The nanobody studied here covers a mostly helical face of a GST C-terminal domain-containing protein from Gammaproteobacteria. That surface mixes glutamines and charged side chains with proline, alanine and aromatic residues. All structures and all changes in binding described here come from computation, not from experiment.

Target sequence: MVDGELVVTESAAIINYLASKVADRQLKPVDGTPLRAKYDEMCFFLLCELEQPLWTAAKHKFALAEEYRVPEILTKTVAHEFHRAQTALLLLLEKRQFAVGDSFTMADIILTHTINWAQKFEFDVEEKLLKYRDRTIERPAYARAQQKIAASS

Starting nanobody: QVQLVESGGGLVQAGGSLRLSCAASGSTSSIYNTGWYRQAPGKQRELVAVITSKGAADYADSVEGRSTISSDNAKNTVYLQLSSLKPEDTAVYYCNALTPSSYDPYAYDAYWGQGTQVTVSS

This is the structural model for those sequences.
Amino acid sequence: MVDGELVVTESAAIINYLASKVADRQLKPVDGTPLRAKYDEMCFFLLCELEQPLWTAAKHKFALAEEYRVPEILTKTVAHEFHRAQTALLLLLEKRQFAVGDSFTMADIILTHTINWAQKFEFDVEEKLLKYRDRTIERPAYARAQQKIAASS
Amino acid sequence: QVQLVESGGGLVQAGGSLRLSCAASGSTSSIYNTGWYRQAPGKQRELVAVITSKGAADYADSVEGRSTISSDNAKNTVYLQLSSLKPEDTAVYYCNALTPSSYDPYAYDAYWGQGTQVTVSS
Repeated sequence: MVDGELVVTESAAIINYLASKVADRQLKPVDGTPLRAKYDEMCFFLLCELEQPLWTAAKHKFALAEEYRVPEILTKTVAHEFHRAQTALLLLLEKRQFAVGDSFTMADIILTHTINWAQKFEFDVEEKLLKYRDRTIERPAYARAQQKIAASS
Repeated sequence: QVQLVESGGGLVQAGGSLRLSCAASGSTSSIYNTGWYRQAPGKQRELVAVITSKGAADYADSVEGRSTISSDNAKNTVYLQLSSLKPEDTAVYYCNALTPSSYDPYAYDAYWGQGTQVTVSS
């Protein structure tokens, strides 16, 4: 991402930077609070545990040079790791309607995006997560955040 | 691919009303949401309103209480009703539709119309 003279490359850093720029909606909890700790925990889990198998899948489907691809792992290691990550995610979510706390945050955007990505790659996604995604994409706050992110590109 | 055509702009007296239309064609079932933007001369394009595929809406502070976004899914058309128009509402109004990216996990494919001019006279 480029914003004037600013260049940012990590997807999580880009998302958190954009969340701060959308000042008319609070998309991340206040620094130094217990809720912020739970937000950071969820964001790191989503990016490091849930998303990582999907990046590995993309590497072996498209991004690596053909000589480095091992497509057989898609139905084995990658599928297994994504299933395990979903199980851990369901425990972290408990019975909440949002990824963190009781309000919409950037964690919901990351999670919803990752669910959509998994479904596009034809991985098995738990029904509870698909229902969560369906509710989230219909929230005006989600649509507003997507529009602002798309307009910044 | 999605194609968008705006209509309904024009010249209107301050205090008047206009209904803008955004007609979509092509792969319209893939649209996640539709936004209305405006760009006044010398200004950056700004989001005015957004509507989800099921009709939930959000508005910019500058038009809240003076605008309504709605959809007619049978016609693949999204409307922006503007009322109590002010000279500062003078701008080119654009609609935008977002669809899932075919690859990039943090991108959406954005489709824009050509815009429709709204001019509000004092």

Numbering runs sequentially along each chain and follows no antibody scheme. At the start, the nanobody's CDR1 and nearby framework meet the target helix bearing A143, Q146 and Q147. CDR2 lies over target E138 and P140, and CDR3 reaches toward target H113, W117 and K120. Each variant is built on the working design, the best so far, and compared with it. Swaps are always in the nanobody.

## Variant 1: larger side chains

What happens with T52→Y + A56→L + P105→R? In CDR2, T52 hydrogen-bonds to target E138 and A56 rests on P140. In CDR3, P105 lies against target H113 and W117.

Result: The variant ranks lower, and its position on the target is uncertain. Larger side chains may crowd these close contacts, but no single swap can be blamed.

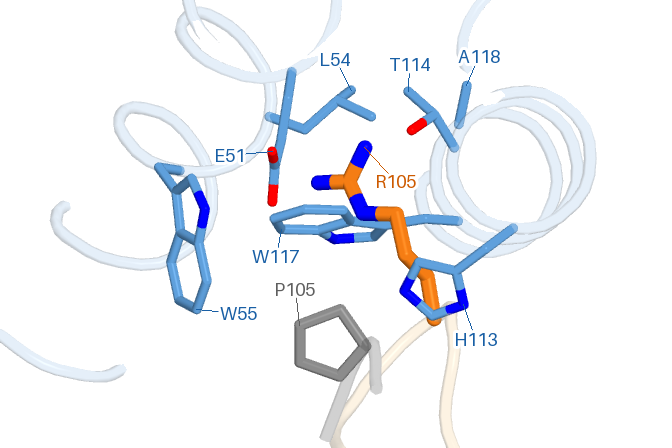
P105→R near target H113 and W117, overlaid on the earlier pose, with the old side chain gray, the new one orange and target residues blue. Only one of the repeated predictions is pictured each time, with dashes for its possible hydrogen bonds; the description keeps to bonds found in a majority of the models.

## Variant 2: CDR1 and CDR2

How does N33→L + T52→Y + K54→R fare? N33 in CDR1 hydrogen-bonds to target Q146 and Q147, while T52 and the backbone of K54 bond to E138.

Result: It underperforms in silico, with no reliable placement. Leucine cannot make asparagine's side-chain hydrogen bonds, and tyrosine puts its hydroxyl much farther out than threonine does, so either could contribute.

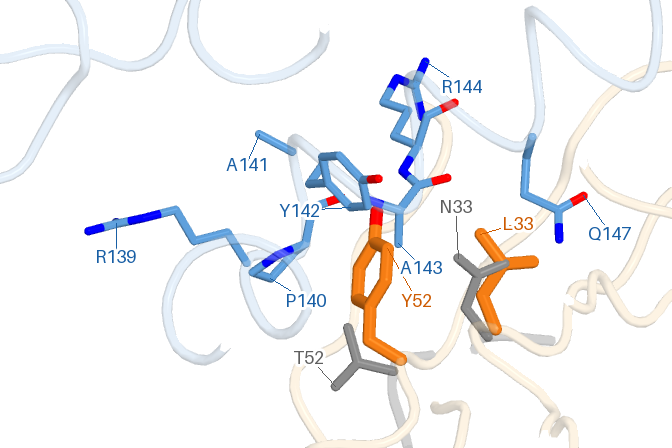
T52→Y and N33→L, overlaid on the earlier pose, near target P140, A143 and Q147.

## Variant 3: two polar swaps

What follows from G35→N + S53→T? G35 in CDR1 only grazes target Q147, and S53 in CDR2 hydrogen-bonds to E138.

Result: The pair ranks lower and cannot be placed with confidence. Threonine keeps a hydroxyl, making asparagine the more drastic change, though this variant does not separate them.

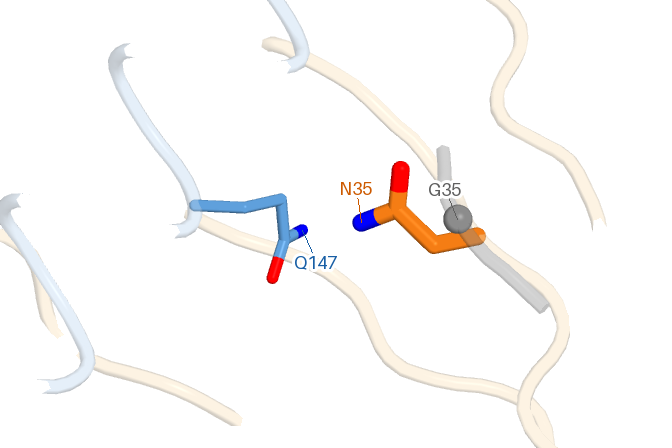
G35→N beside target Q147.

## Variant 4: position 35

What does G35→N do alone, at that glancing contact with target Q147?

Result: This swap is enough to rank lower, again without a dependable pose. The space beside Q147 may be too tight for an amide side chain.

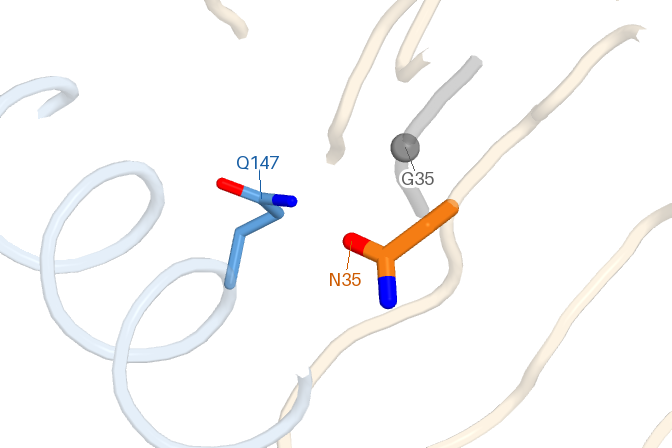
The single swap G35→N, with target Q147.

## Variant 5: facing the helix

How about Y32→R + G35→Q + V50→A? Y32 in CDR1 brushes target Q146, G35 brushes Q147, and V50 in CDR2 sits against A143 and R144.

Result: The variant underperforms in silico, and its binding mode is unresolved. Crowding at 35 would fit the asparagine result, but losing the aromatic ring or trimming valine could also matter. The starting sequence remains the working design.

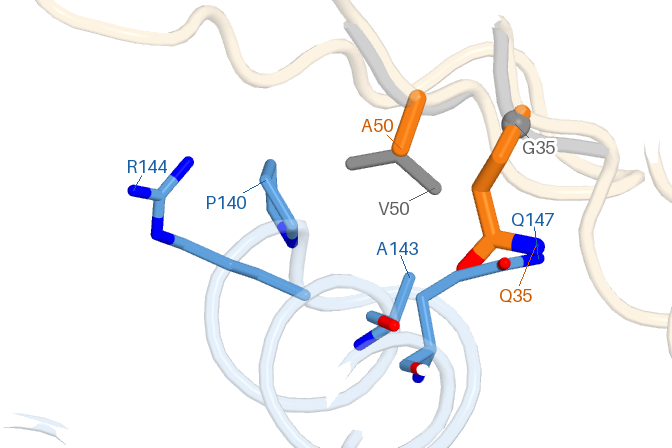
V50→A and G35→Q, overlaid on the earlier pose, near target A143, R144 and Q147.

## Variant 6: a hydroxyl in CDR3

What is the effect of Y103→F, which removes the hydroxyl from a ring lying against target F62?

Result: The ranking is essentially unchanged, and the swap is not kept. F103 makes only a light contact with target K120. Neither the hydroxyl nor the F62 contact seems decisive here.

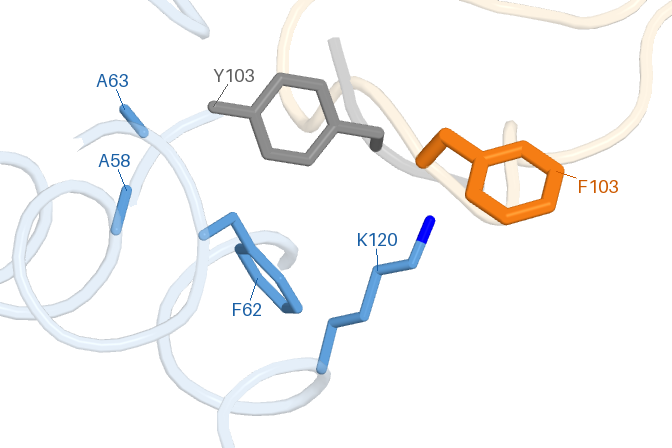
Y103→F with target F62 and K120.

## Variant 7: around Q147

Where does T34→S + N96→D land? T34 in CDR1 is in slight contact with target Q147, and N96 in CDR3 hydrogen-bonds to it.

Result: The pair ranks higher and becomes the working design. Both positions keep their contacts. Nanobody Y32 now lies against target I137 and Y142 and bonds to the I137 backbone, while N33 loses its A143 contact and Q146 bond. Aspartate may accept a hydrogen bond from glutamine more strongly, or serine may let CDR1 resettle; the credit cannot be divided.

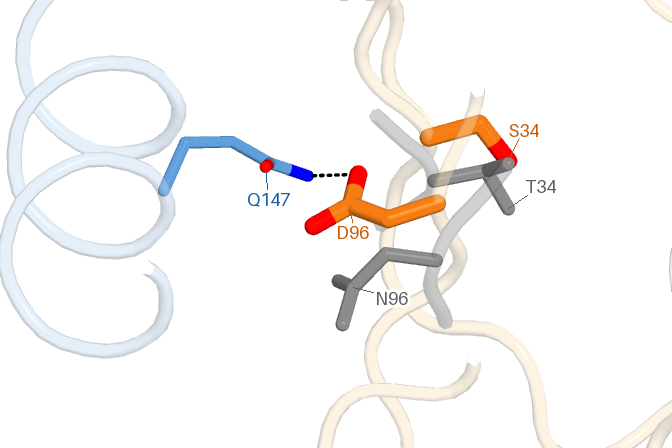
N96→D and T34→S beside target Q147.

## Variant 8: threonine, tyrosine and alanine

What comes of T52→S + Y59→H + A110→S? T52 both touches and hydrogen-bonds to target E138. The backbone of Y59 in CDR2 bonds to target R25, and A110 in CDR3 skims A150.

Result: This one ranks far lower, with no trustworthy pose. Serine keeps the hydroxyl but lacks threonine's methyl, which may help the fit at E138. The other swaps could equally be responsible.

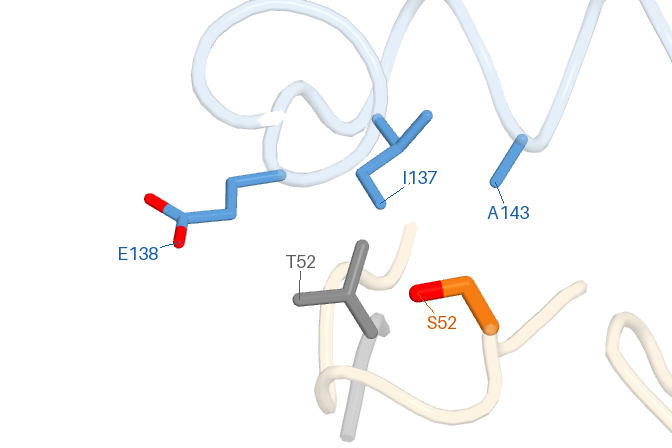
T52→S near target I137, E138 and A143.

## Variant 9: shorter side chains

What does K54→G + D58→A + L98→V do? K54 leans on target E138. D58 in CDR2 forms salt bridges with target R25 and R144, and L98 in CDR3 covers Q146, Q147 and A150.

Result: The variant underperforms badly in silico, and its placement is uncertain. Alanine cannot pair with arginines and valine has less reach than leucine, so the loss may be both electrostatic and a matter of packing.

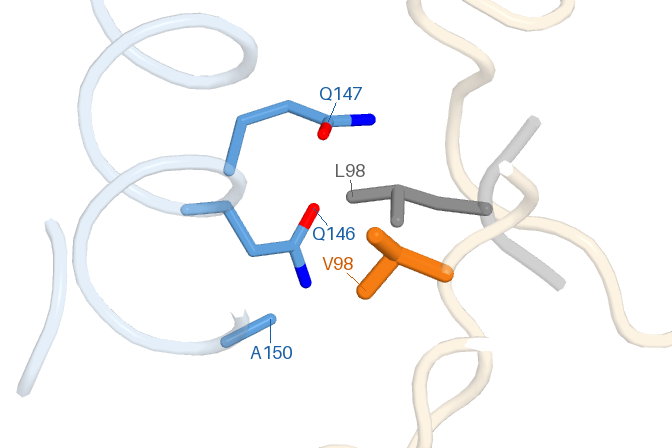
L98→V beside target Q146, Q147 and A150.

## Variant 10: position 107

Does A107→G matter, when this CDR3 alanine has no lasting contact with the target?

Result: It ranks far lower, and no convincing pose emerges. Contacts do not explain this. Glycine's extra backbone freedom may unsettle this particular version of the loop.

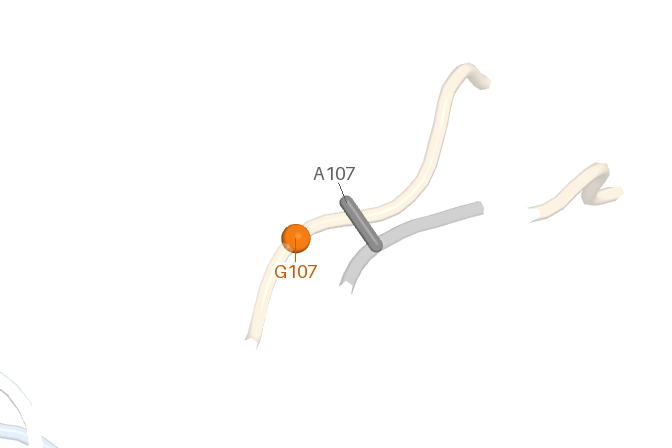
A107→G, with no target residue close enough to be drawn.

## Variant 11: ring and backbone

How does Y32→N + S34→P + A57→I compare? Y32 now spans target I137, Y142, A143 and Q146. S34 lightly touches Q147, and A57 in CDR2 lightly touches P140.

Result: The ranking falls steeply, and the complex is poorly defined. Asparagine cannot cover the same area as a ring, and proline may distort the backbone, though neither is tested alone.

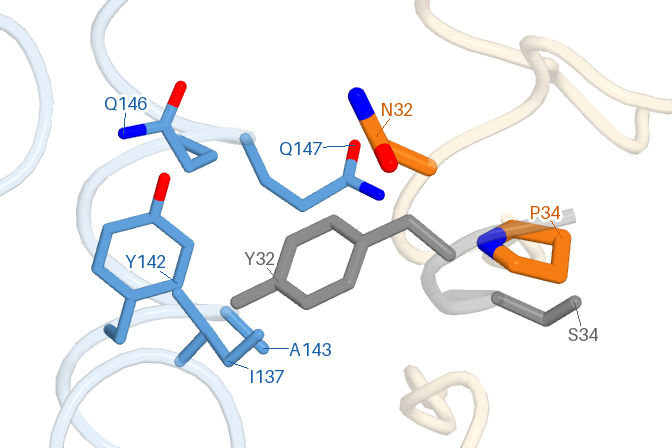
Y32→N and S34→P near target I137, Y142 and Q147.

## Variant 12: arginine and proline

What happens with A56→R + S102→P? A56 rests on target P140, and S102 in CDR3 only just reaches K120.

Result: Together they underperform by a wide margin in silico. R56 still meets P140, while P102 has no consistent target partner. These small contact changes do not explain so large a drop.

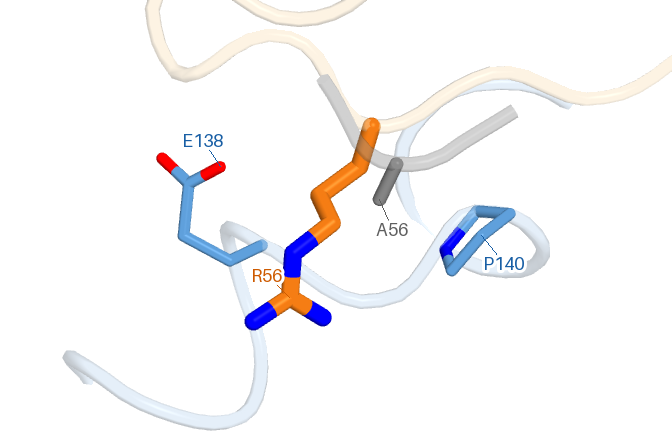
A56→R beside target E138 and P140.

## Variant 13: bulk and charge

What about S34→R + V50→L + A56→E? S34 grazes target Q147, V50 fits against A143, R144 and Q147, and A56 meets P140.

Result: The variant ranks much lower and has no reliable pose. All the side chains grow, which may crowd the helix, and glutamate could also be repelled by target E138. The T34→S + N96→D design stays in place.

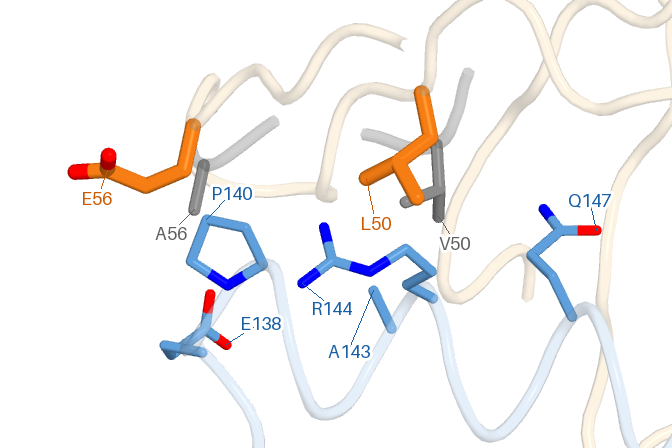
V50→L and A56→E near target E138, P140 and R144.

## Variant 14: position 104

What is the effect of D104→A, at a CDR3 position with no persistent target contact?

Result: It outperforms the working design in silico and replaces it. A104 has no steady partner either, but nanobody N33 gains a hydrogen bond to the backbone of target A143. Direct contacts offer no explanation. Removing a negative charge in the vicinity of target E10 may help, as may a change in loop shape.

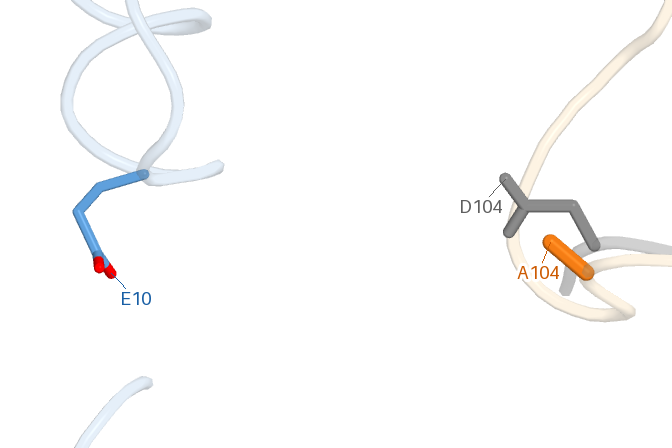
D104→A with target E10.

## Variant 15: position 56

How does A56→R fare alone, replacing the methyl group that lies on target P140?

Result: The swap ranks lower. R56 keeps the P140 contact, but nanobody N33 loses its bond to the target A143 backbone. Arginine gains no salt bridge with nearby E138, and its bulk may shift the nanobody.

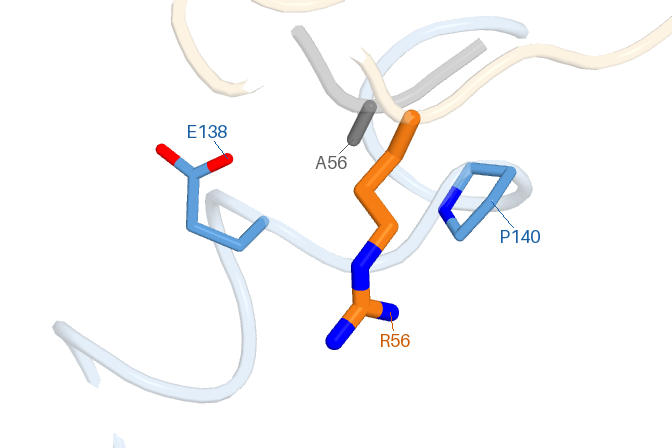
The single swap A56→R, with target E138 and P140.

## Variant 16: along CDR3

What follows from S102→P + A107→G + Y108→F? At this stage S102 has no stable target contact, A107 brushes H113, and Y108 lies against Q146.

Result: The combination ranks higher and is carried forward. P102 settles against target W117 and K120, F108 extends over Q146, I149 and A150, and G107 still brushes H113. In CDR1, Y32 trades its I137 backbone bond for one to target N116 and leaves A143. N33 regains its A143 contact and Q146 bond but loses the A143 backbone bond.

Added nonpolar contact is a plausible reason, though no swap is isolated. S102→P and A107→G both appeared in variants that ranked far lower, so their effects probably depend on the surrounding sequence, which now includes A104.

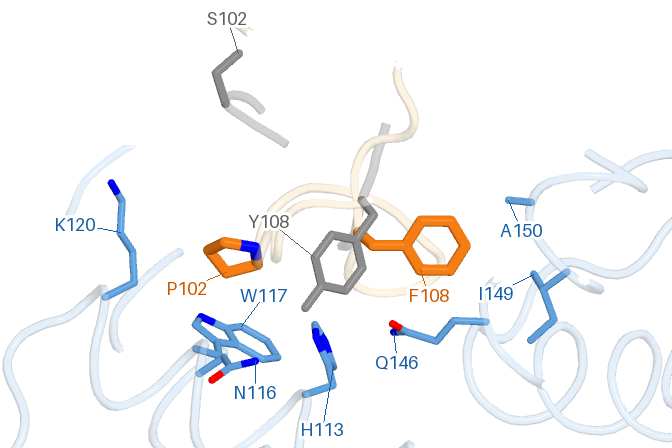
Y108→F and S102→P with target W117, K120, Q146, I149 and A150.

## Variant 17: across the loops

Where does S34→Y + A56→R + S101→G land? S34 skims target Q147, A56 sits on P140, and S101 in CDR3 skims H113.

Result: It underperforms heavily in silico and cannot be placed reliably. Tyrosine may be too large at 34, and glycine may loosen CDR3, on top of any cost from arginine.

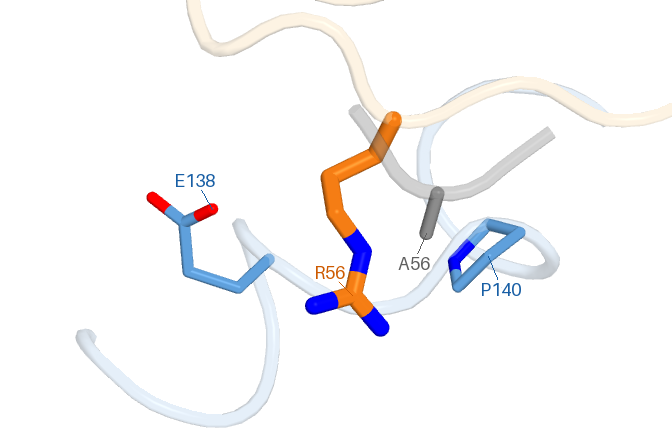
A56→R near target E138 and P140.

## Variant 18: position 56 with the altered CDR3

With CDR3 changed, what does A56→R alone do at the contact with target P140?

Result: It ranks lower here too, and alanine stays. R56 still touches P140 and gains no new partner, which suggests that the long, charged side chain adds bulk without benefit.

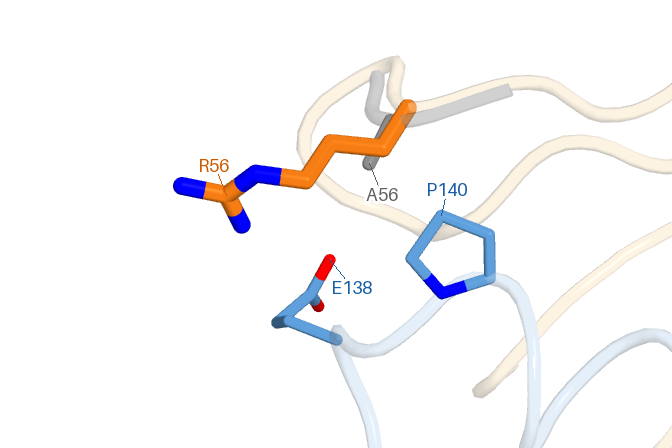
A56→R alone beside target E138 and P140.

## What the target wants

The best design is variant 16, carrying T34→S + N96→D + S102→P + D104→A + A107→G + Y108→F. It ranks far higher than the start, and its predicted interface is confident.

Final nanobody: QVQLVESGGGLVQAGGSLRLSCAASGSTSSIYNSGWYRQAPGKQRELVAVITSKGAADYADSVEGRSTISSDNAKNTVYLQLSSLKPEDTAVYYCDALTPSPYAPYGFDAYWGQGTQVTVSS

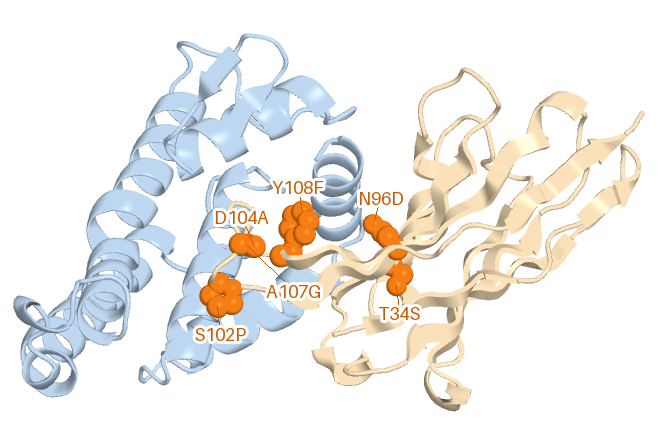
The whole final complex, with the target pale blue, the nanobody pale orange and side chains that differ from the start as orange spheres.

The predictions favor hydrogen-bonding partners around target Q147, supplied by nanobody N33, Y37 and D96, with V50 and L98 fitting against the same helix. In CDR2, the hydroxyls of T52 and S53 serve target E138, and acidic D58 pairs with target R25 and R144. These roles come mainly from the modelled contacts, since none was tested by a lone swap.

Around that polar center, the predictions favor rings and nonpolar side chains. Nanobody Y32 covers target I137 and Y142, P102 meets W117 and K120, Y106 reaches I14, L18 and I149, and F108 lies over I149 and A150. Tyrosine and phenylalanine do about equally well at nanobody position 103, and alanine is preferred to aspartate at 104.

They disfavor extra bulk at nanobody positions 35 and 56, where glycine and alanine rank above every replacement tried. Large residues at 34 and 52 also look risky, though they appear only in combinations. Glycine at 107 is best avoided without its accompanying CDR3 swaps, since it is favored only in their company.